A binder for this site has to solve two chemical problems at once. The surface is mostly helical, and it sets greasy and aromatic side chains right beside lysines and acids. Covering the first kind pays, while covering the second costs energy unless each charge finds a partner. The target is a coiled coil domain-containing protein from Cyanophyceae, and the binder is a nanobody. Every structure and outcome here is a computational prediction, and none comes from an assay.

Target sequence: MANKPETKQAYEAKIKAQIDKLNAQIDEMKAKAKQAKADAAINYHKKIEELSTKRDAVKTKFQELQNSSEQAWGDVKVGFEKAWNDLHNAFDSAVSKFK

Starting nanobody: QVQLQESGGGLVQAGDSLRLSCAASGRPISQYIVGWFRQAPGKEREFVAGINRNGGDTHYADFVKGRFTISRDNVKNTVYLQMNSLKPEDTAVYYCAANIALVIGTDESEYDYWGQGTQVTVSS

Structure prediction before any mutation:
Amino acid sequence: MANKPETKQAYEAKIKAQIDKLNAQIDEMKAKAKQAKADAAINYHKKIEELSTKRDAVKTKFQELQNSSEQAWGDVKVGFEKAWNDLHNAFDSAVSKFK
Amino acid sequence: QVQLQESGGGLVQAGDSLRLSCAASGRPISQYIVGWFRQAPGKEREFVAGINRNGGDTHYADFVKGRFTISRDNVKNTVYLQMNSLKPEDTAVYYCAANIALVIGTDESEYDYWGQGTQVTVSS
């Protein structure tokens, strides 16, 4: 399979879909936190709050990307990807903790 | 952009094992979720296994049934698929693919970067 060219529209669609999947994952984590014993529940809520905060930061940077021009979006994308990477690290950490 | 190259395929007998490698260049593989897909002649490409960036989460297609293990070595810039207890129906071209996603996806359309594939043939 040949590698697909990256367009602003395709990149935005991919990120939007991933945020939607993340929201579903956070909902599952909240459900697990409600069923967990007290000590585990505290730790789960901390991870959920961290994820939610980083997701919101990504959404803000994503709006900047969506509002950028075709000529400028490559530069704006670099800044967005820093927030995306922070969220990704938090998500990877959380996934390893939740069952 | 990341470039991927599979290796380790070949002709084996049913019950044998093979380890496939997916070597990355151009960008660190540590930035990507990686999936393995396969395509048998006359069939659509199907998901086999996926692994997140740090290796802490994996997902396998139902047909794997514990026979395959995906792993990654980000220092060597390589992802592996250990295939044990191979069956004739495992005969296919195996592809590795990379994606910037958070969540391991099983749809090939979610993966932007693809290797050229390595042939695995399992005889009876």

Numbering runs sequentially along each chain, without an antibody scheme. At the start, the nanobody's CDR3 lies against target residues Y11, K14, Q18, K21, L22, W84, H88 and F91, while CDR2 meets the stretch from N85 to V95. Each candidate is built on the best design so far, the incumbent, and compared with it. Substitutions are always in the binder.

## Positions 53 and 100

We begin with R53→Q/I100→R. In CDR2, R53 hydrogen-bonds to the target's N85 and N89, rests on H88 and forms a salt bridge with D92. In CDR3, I100 lies against Y11 and K14. Predicted binding is sharply reduced, and no reliable pose emerges. A positive charge beside K14 is a plausible cause, though the loss of R53's charge may contribute.

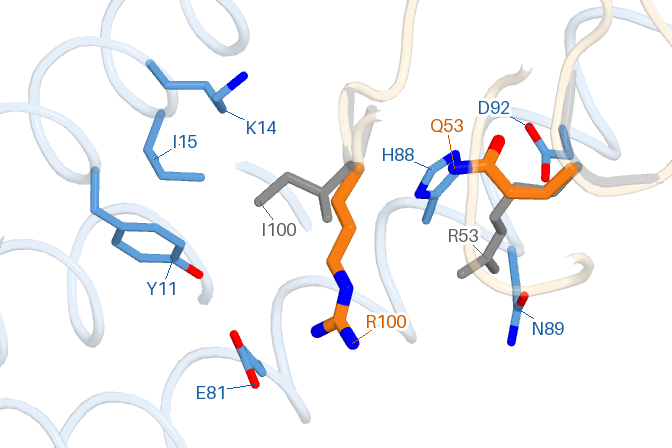
I100→R/R53→Q laid onto the earlier design's pose near Y11, K14, H88 and D92, with old side chains gray, new ones orange and target residues blue. Only one of the repeated predictions is pictured each time, with dashes for its possible hydrogen bonds; only those that persist from model to model count as bonds in the text.

## Positions 109 and 112

In S109→E/D112→W, the serine only grazes the target's K4, and the aspartate pairs with K14. The combination is predicted to stabilize the complex and becomes the incumbent. W112 spreads across K4, E6, A10, Y11 and K14, and its backbone hydrogen-bonds to that of K4, while E109 still only grazes K4. The broad ring probably repays the lost salt bridge, although we cannot separate the two substitutions.

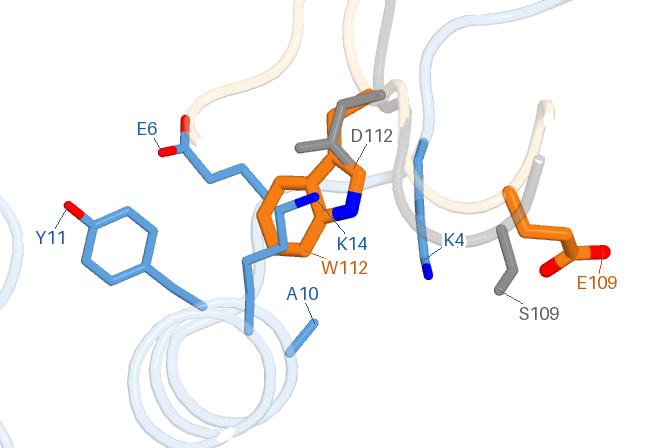
D112→W/S109→E with target residues K4, E6, A10, Y11 and K14.

## Positions 53 and 112

Next, R53→Q/W112→D replaces the arginine on N85, H88 and N89 along with the tryptophan we just met. The modelled interaction gets weaker. Q53 holds only H88, and D112 recovers the salt bridge to K14 but none of the ring's packing. Either loss could matter.

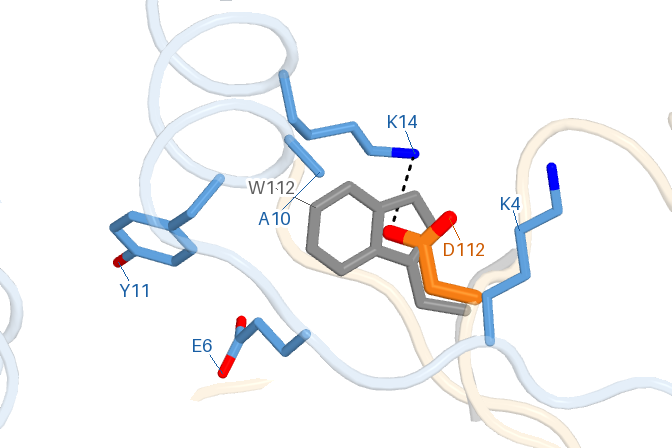
W112→D with target residues K4, E6, A10, Y11 and K14.

## Positions 99 and 110

N99→Y/E110→W alters two residues that hydrogen-bond to the target's K14, E110 through its backbone. Predicted affinity decreases steeply, leaving no trustworthy pose. Two large rings may crowd the lysine, and an acid is removed from a basic patch.

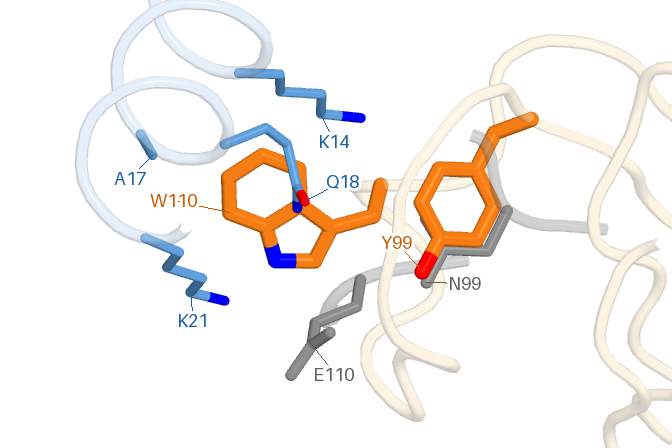
E110→W/N99→Y with target residues K14, A17, Q18 and K21.

## Position 99

What about N99→D alone, at the asparagine that hydrogen-bonds to K14? This candidate is predicted to bind more tightly, and we carry it forward. The hydrogen bond becomes a salt bridge. Aspartate has nearly the shape of asparagine, so it likely adds attraction without disturbing the fit.

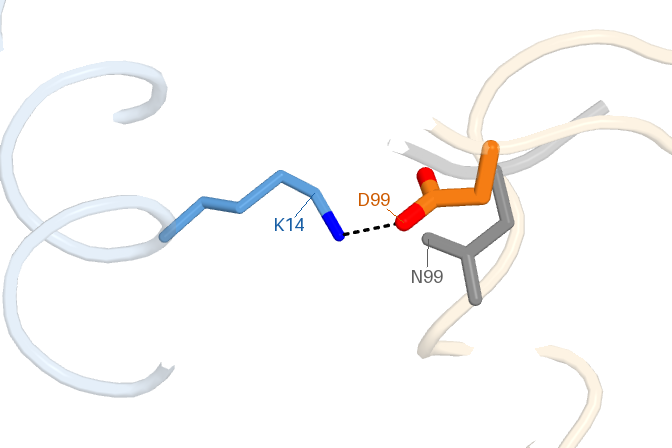
N99→D beside the target's K14.

## Positions 99 and 100

D99→E/I100→L lengthens the acid paired with K14 and reshapes the isoleucine, which touches Y11 and K14 and makes a backbone hydrogen bond to W84. These substitutions are predicted to destabilize the complex severely, and the pose becomes uncertain. Charge and greasiness are both preserved, which suggests that reach or shape matters here.

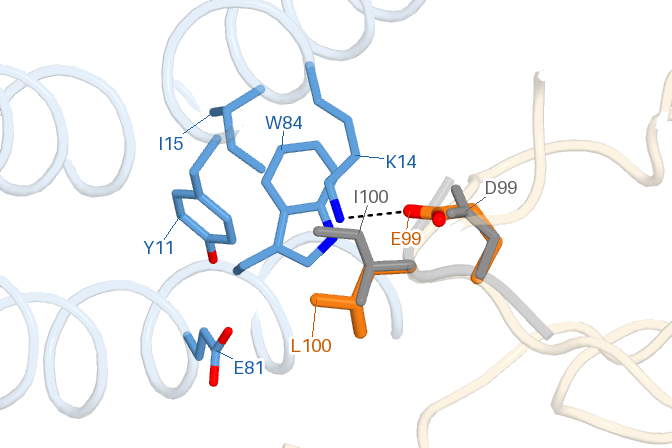
I100→L/D99→E with target residues Y11, K14, I15, E81 and W84.

## Positions 99 and 102

With D99→N/L102→S we change K14's partner and a leucine nestled among the target's L22, W84, H88 and F91, its backbone bonded to Q18. Predicted binding is greatly reduced, with no convincing pose. Earlier designs docked with N99, so suspicion falls mainly on serine, which is small and polar for this hydrophobic pocket.

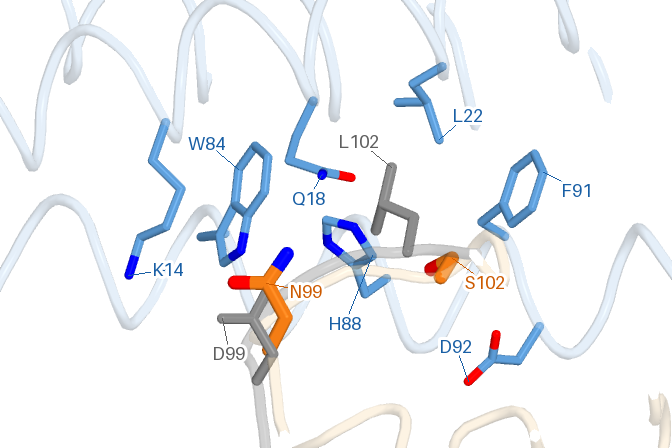
L102→S/D99→N with target residues K14, Q18, L22, W84, H88 and F91.

## Positions 31 and 113

Q31→R/Y113→R takes a CDR1 glutamine that brushes the target's N85, and a tyrosine that rests on N3 and hydrogen-bonds to E6. Predicted affinity increases, giving us a new incumbent. R31 has no persistent contact, and R113 keeps only the packing on N3. Elsewhere, binder R53 regains its salt bridge to D92, and framework Y95 meets the target's M1. The substituted residues' own contacts do not explain the gain.

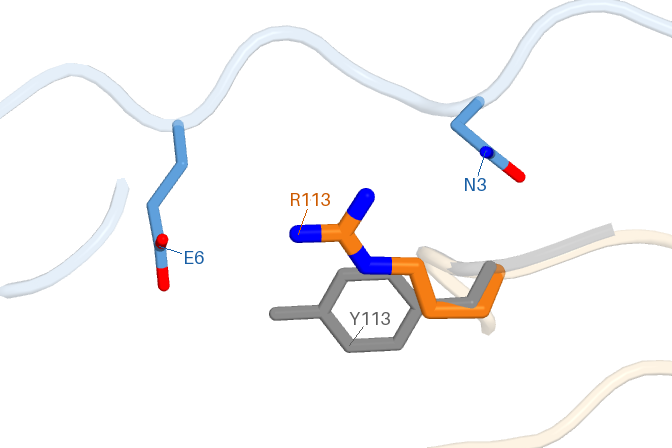
Y113→R with target residues N3 and E6.

## Positions 100 and 109

Now consider I100→L/E109→D. In the incumbent, I100 contacts Y11, K14 and W84, and E109 holds K4 by a salt bridge and a backbone hydrogen bond. The candidate is predicted to bind more weakly. L100 keeps the same partners, but D109 hardly reaches K4. The shorter acid is the visible suspect, though leucine may also fit less well.

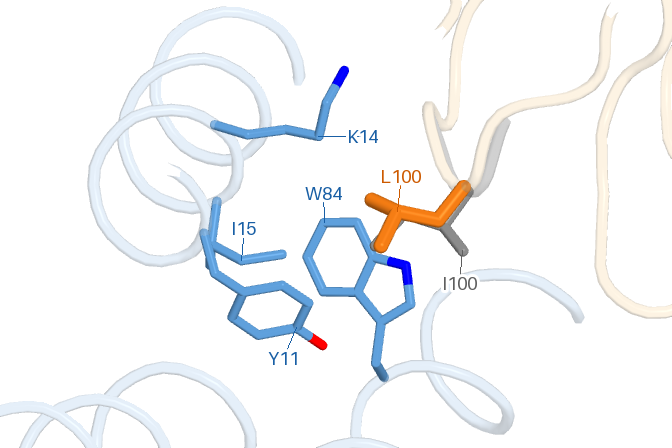
I100→L with target residues Y11, K14, I15 and W84.

## Positions 53 and 101

R53→S/A101→S changes the arginine spanning N85, H88, N89 and D92, and an alanine that touches Q18 and bonds to H88 through its backbone. Predicted binding is essentially unchanged, so the incumbent stays. S53 rests on H88 and hydrogen-bonds to D92, while S101 hydrogen-bonds to Q18. These new bonds may offset the lost ones, and evidently the model can do without arginine at 53.

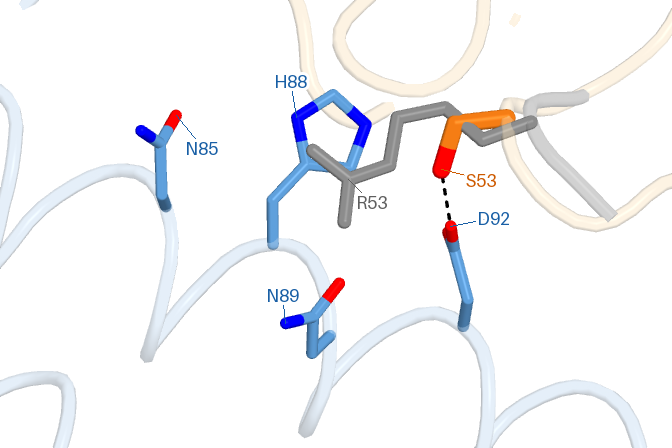
R53→S with target residues N85, H88, N89 and D92.

## Positions 53 and 113

R53→N/R113→Y alters that same arginine together with the one lying on the target's N3. Here the modelled interaction gets weaker. N53 merely rests on H88, Y113 hydrogen-bonds to E6, and binder E110 loses its salt bridge to K21. Unlike serine, asparagine finds no bond to D92, but restoring the tyrosine could also account for the decline.

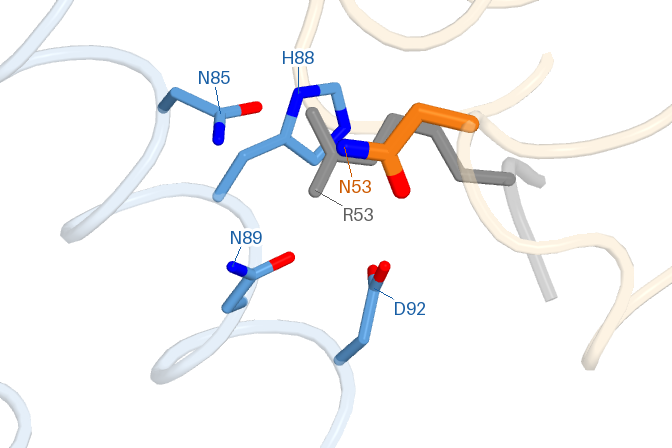
R53→N with target residues N85, H88, N89 and D92.

## Positions 99, 101 and 102

D99→N/A101→L/L102→F involves K14's acidic partner, the alanine by Q18 and H88, and the pocket leucine. Predicted affinity decreases drastically, and the model cannot place the binder with confidence. Enlarging two neighbours may overfill the space between the helices just as a salt bridge is removed.

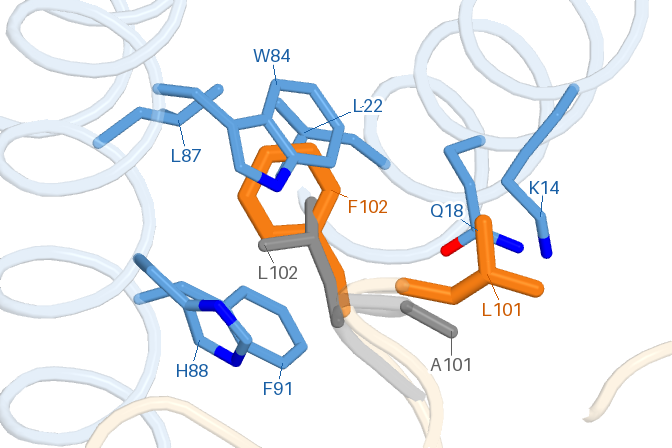
L102→F/A101→L laid onto the earlier design's pose near Q18, L22, W84, H88 and F91.

## Positions 53 and 101 again

In R53→L/A101→Y, we replace the arginine bonded to N85, N89 and D92 and the alanine beside Q18. The pair is predicted to destabilize the complex greatly, and no dependable pose remains. Serines were tolerated at both positions, so perhaps tyrosine is too bulky, or leucine too greasy for its polar neighbours.

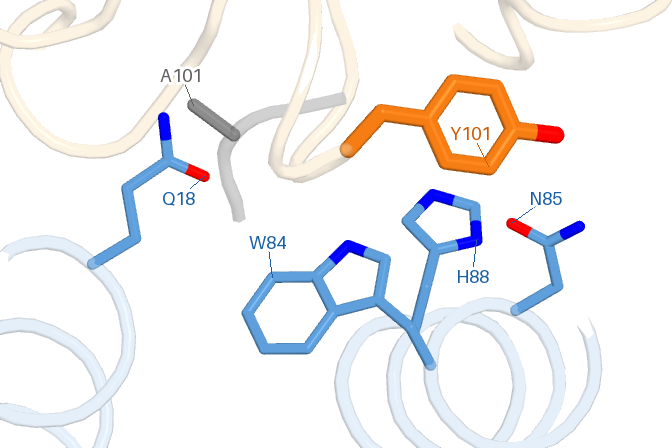
A101→Y with target residues Q18, W84, N85 and H88.

## Positions 100, 102 and 110

I100→A/L102→F/E110→L changes the isoleucine on Y11, K14 and W84, the pocket leucine, and a glutamate paired with K21. The modelled interaction gets much weaker. F102 does enter the pocket, and even adds contact with Q18 and L87. A100 and L110, however, retain only backbone hydrogen bonds. Lost packing and the missing salt bridge probably outweigh anything the ring offers.

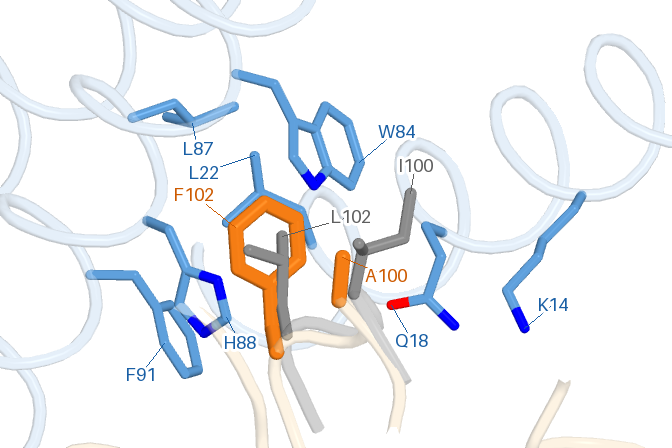
L102→F/I100→A with target residues K14, Q18, L22, W84, L87, H88 and F91.

## Positions 100 and 113

I100→L/R113→K makes conservative swaps at the residues lying on Y11, K14 and W84 and on N3, respectively. Predicted binding is reduced. L100 keeps its backbone bond to W84 but this time loses its packing, and K113 scarcely meets N3. Each candidate with L100 has fallen behind, which hints that isoleucine's branching fits better, although leucine always arrives with another change.

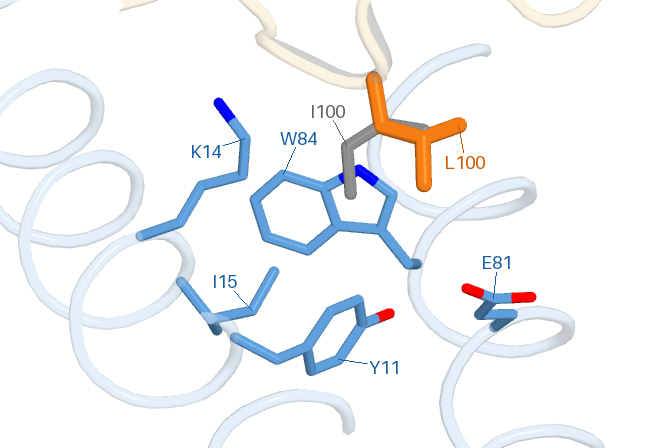
I100→L with target residues Y11, K14, I15, E81 and W84.

## Positions 56, 57 and 105

G56→I/D57→I/G105→S turns to the rim. Binder G56 and D57 skim the target's K99 and V95, respectively, and G105 has no lasting contact. This combination is predicted to bind more tightly and takes over as incumbent. I56 lies on S96 and K99, I57 joins it on K99, and S105 still finds no steady partner. Binder E110 also gains a salt bridge to K14 and a hydrogen bond to Q18. The isoleucines plausibly cover the lysine's hydrocarbon stem, but the credit belongs to the set.

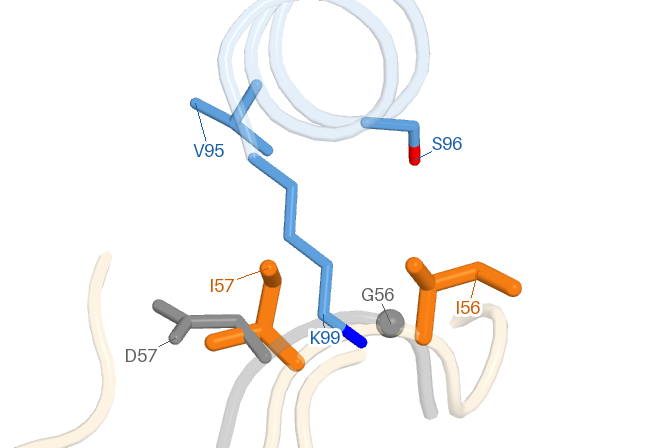
D57→I/G56→I with target residues V95, S96 and K99.

## Positions 102 and 113

L102→V/R113→Q shortens both the pocket leucine and the arginine on N3. Predicted affinity decreases by a wide margin. V102 still touches W84, H88 and F91 but misses L22, and Q113 hydrogen-bonds to N3. Nearby, binder V103 loses F91 and E110 loses its salt bridge to K14. An underfilled pocket may loosen the loop, though glutamine could share the blame.

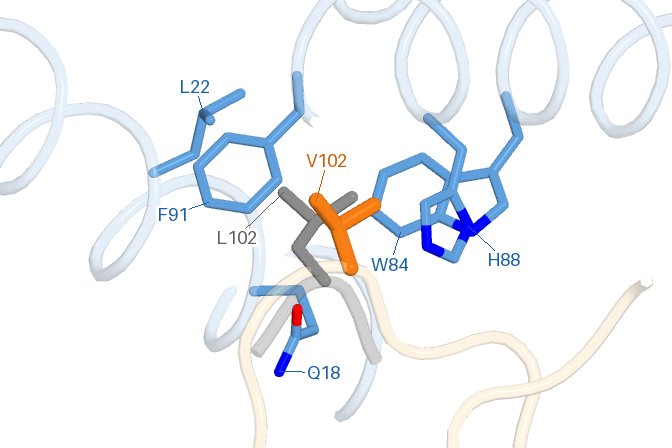
L102→V with target residues Q18, L22, W84, H88 and F91.

## Positions 99 and 113

D99→L/R113→A replaces the acid paired with K14 and trims the arginine resting on N3. The candidate is predicted to bind far more weakly and has no credible pose. Leucine offers the lysine neither a charge nor a hydrogen bond, a likely cost on top of any lost packing at 113.

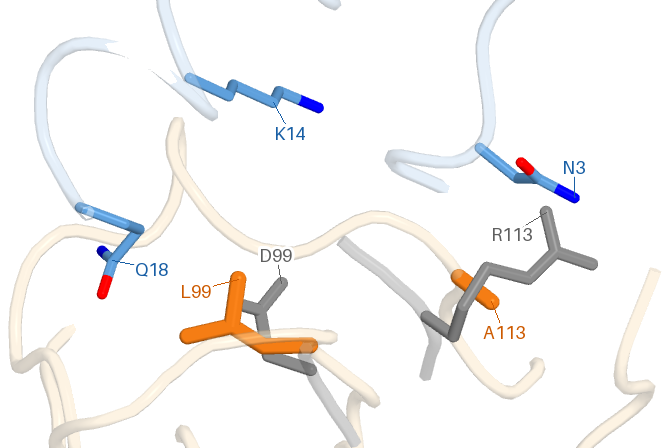
D99→L/R113→A with target residues N3, K14 and Q18.

## Positions 112 and 113

W112→D/R113→Y restores the starting residues where tryptophan covers K4, E6, A10, Y11 and K14 and arginine meets N3. The modelled interaction gets far weaker. D112 pairs with K14, binder E110 loses its own salt bridge to that lysine, and Y113 barely reaches N3. With D99 already present, another acid at K14 seems a poor trade for the ring's broad contact.

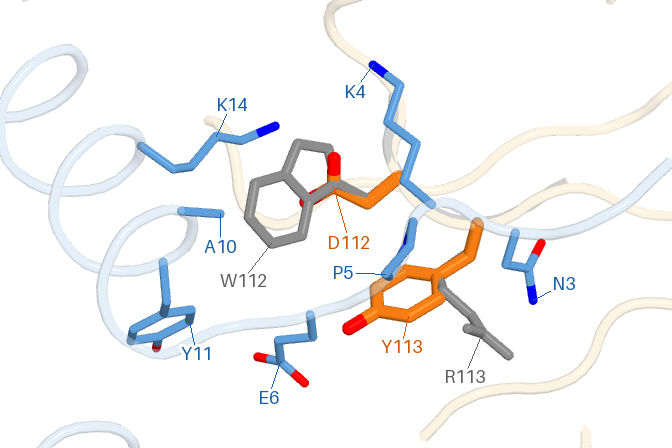
W112→D/R113→Y with target residues N3, K4, E6, A10, Y11 and K14.

## What this target asks of a binder

The best design carries Q31→R/G56→I/D57→I/N99→D/G105→S/S109→E/D112→W/Y113→R. It is predicted to bind much more tightly than the starting nanobody, with a confidently modelled interface.

Final nanobody: QVQLQESGGGLVQAGDSLRLSCAASGRPISRYIVGWFRQAPGKEREFVAGINRNGIITHYADFVKGRFTISRDNVKNTVYLQMNSLKPEDTAVYYCAADIALVISTDEEEYWRWGQGTQVTVSS

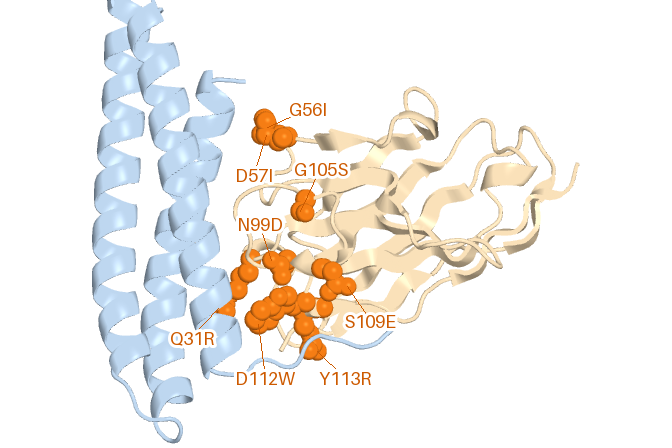
The whole final complex, with the target pale blue, the binder pale orange and side chains that differ from the start as orange spheres.

The predictions favor a CDR3 that combines close hydrophobic fit with well-placed acids. They keep isoleucine at binder position 100 against the target's Y11 and K14, a small residue at 101, and leucine at 102 among L22, W84, H88 and F91. Aspartate at 99 pairs with K14, the only gain traced to a single substitution. Glutamate at 110 serves K14 and K21, and glutamate at 109 can reach K4.

Around that core, the predictions favor tryptophan at 112 and arginine at 113 against the target's N-terminal region, and isoleucines at 56 and 57 near its K99. Position 53 seems to suit a polar side chain able to reach D92, with arginine retained and serine tolerated alongside S101.

They disfavor shrinking 102, adding bulk at 101, putting a positive charge at 100, and replacing the acids at 99 and 110 with greasy or aromatic residues. Most of these warnings come from combined substitutions, so the overall pattern is firmer than the verdict on any one residue.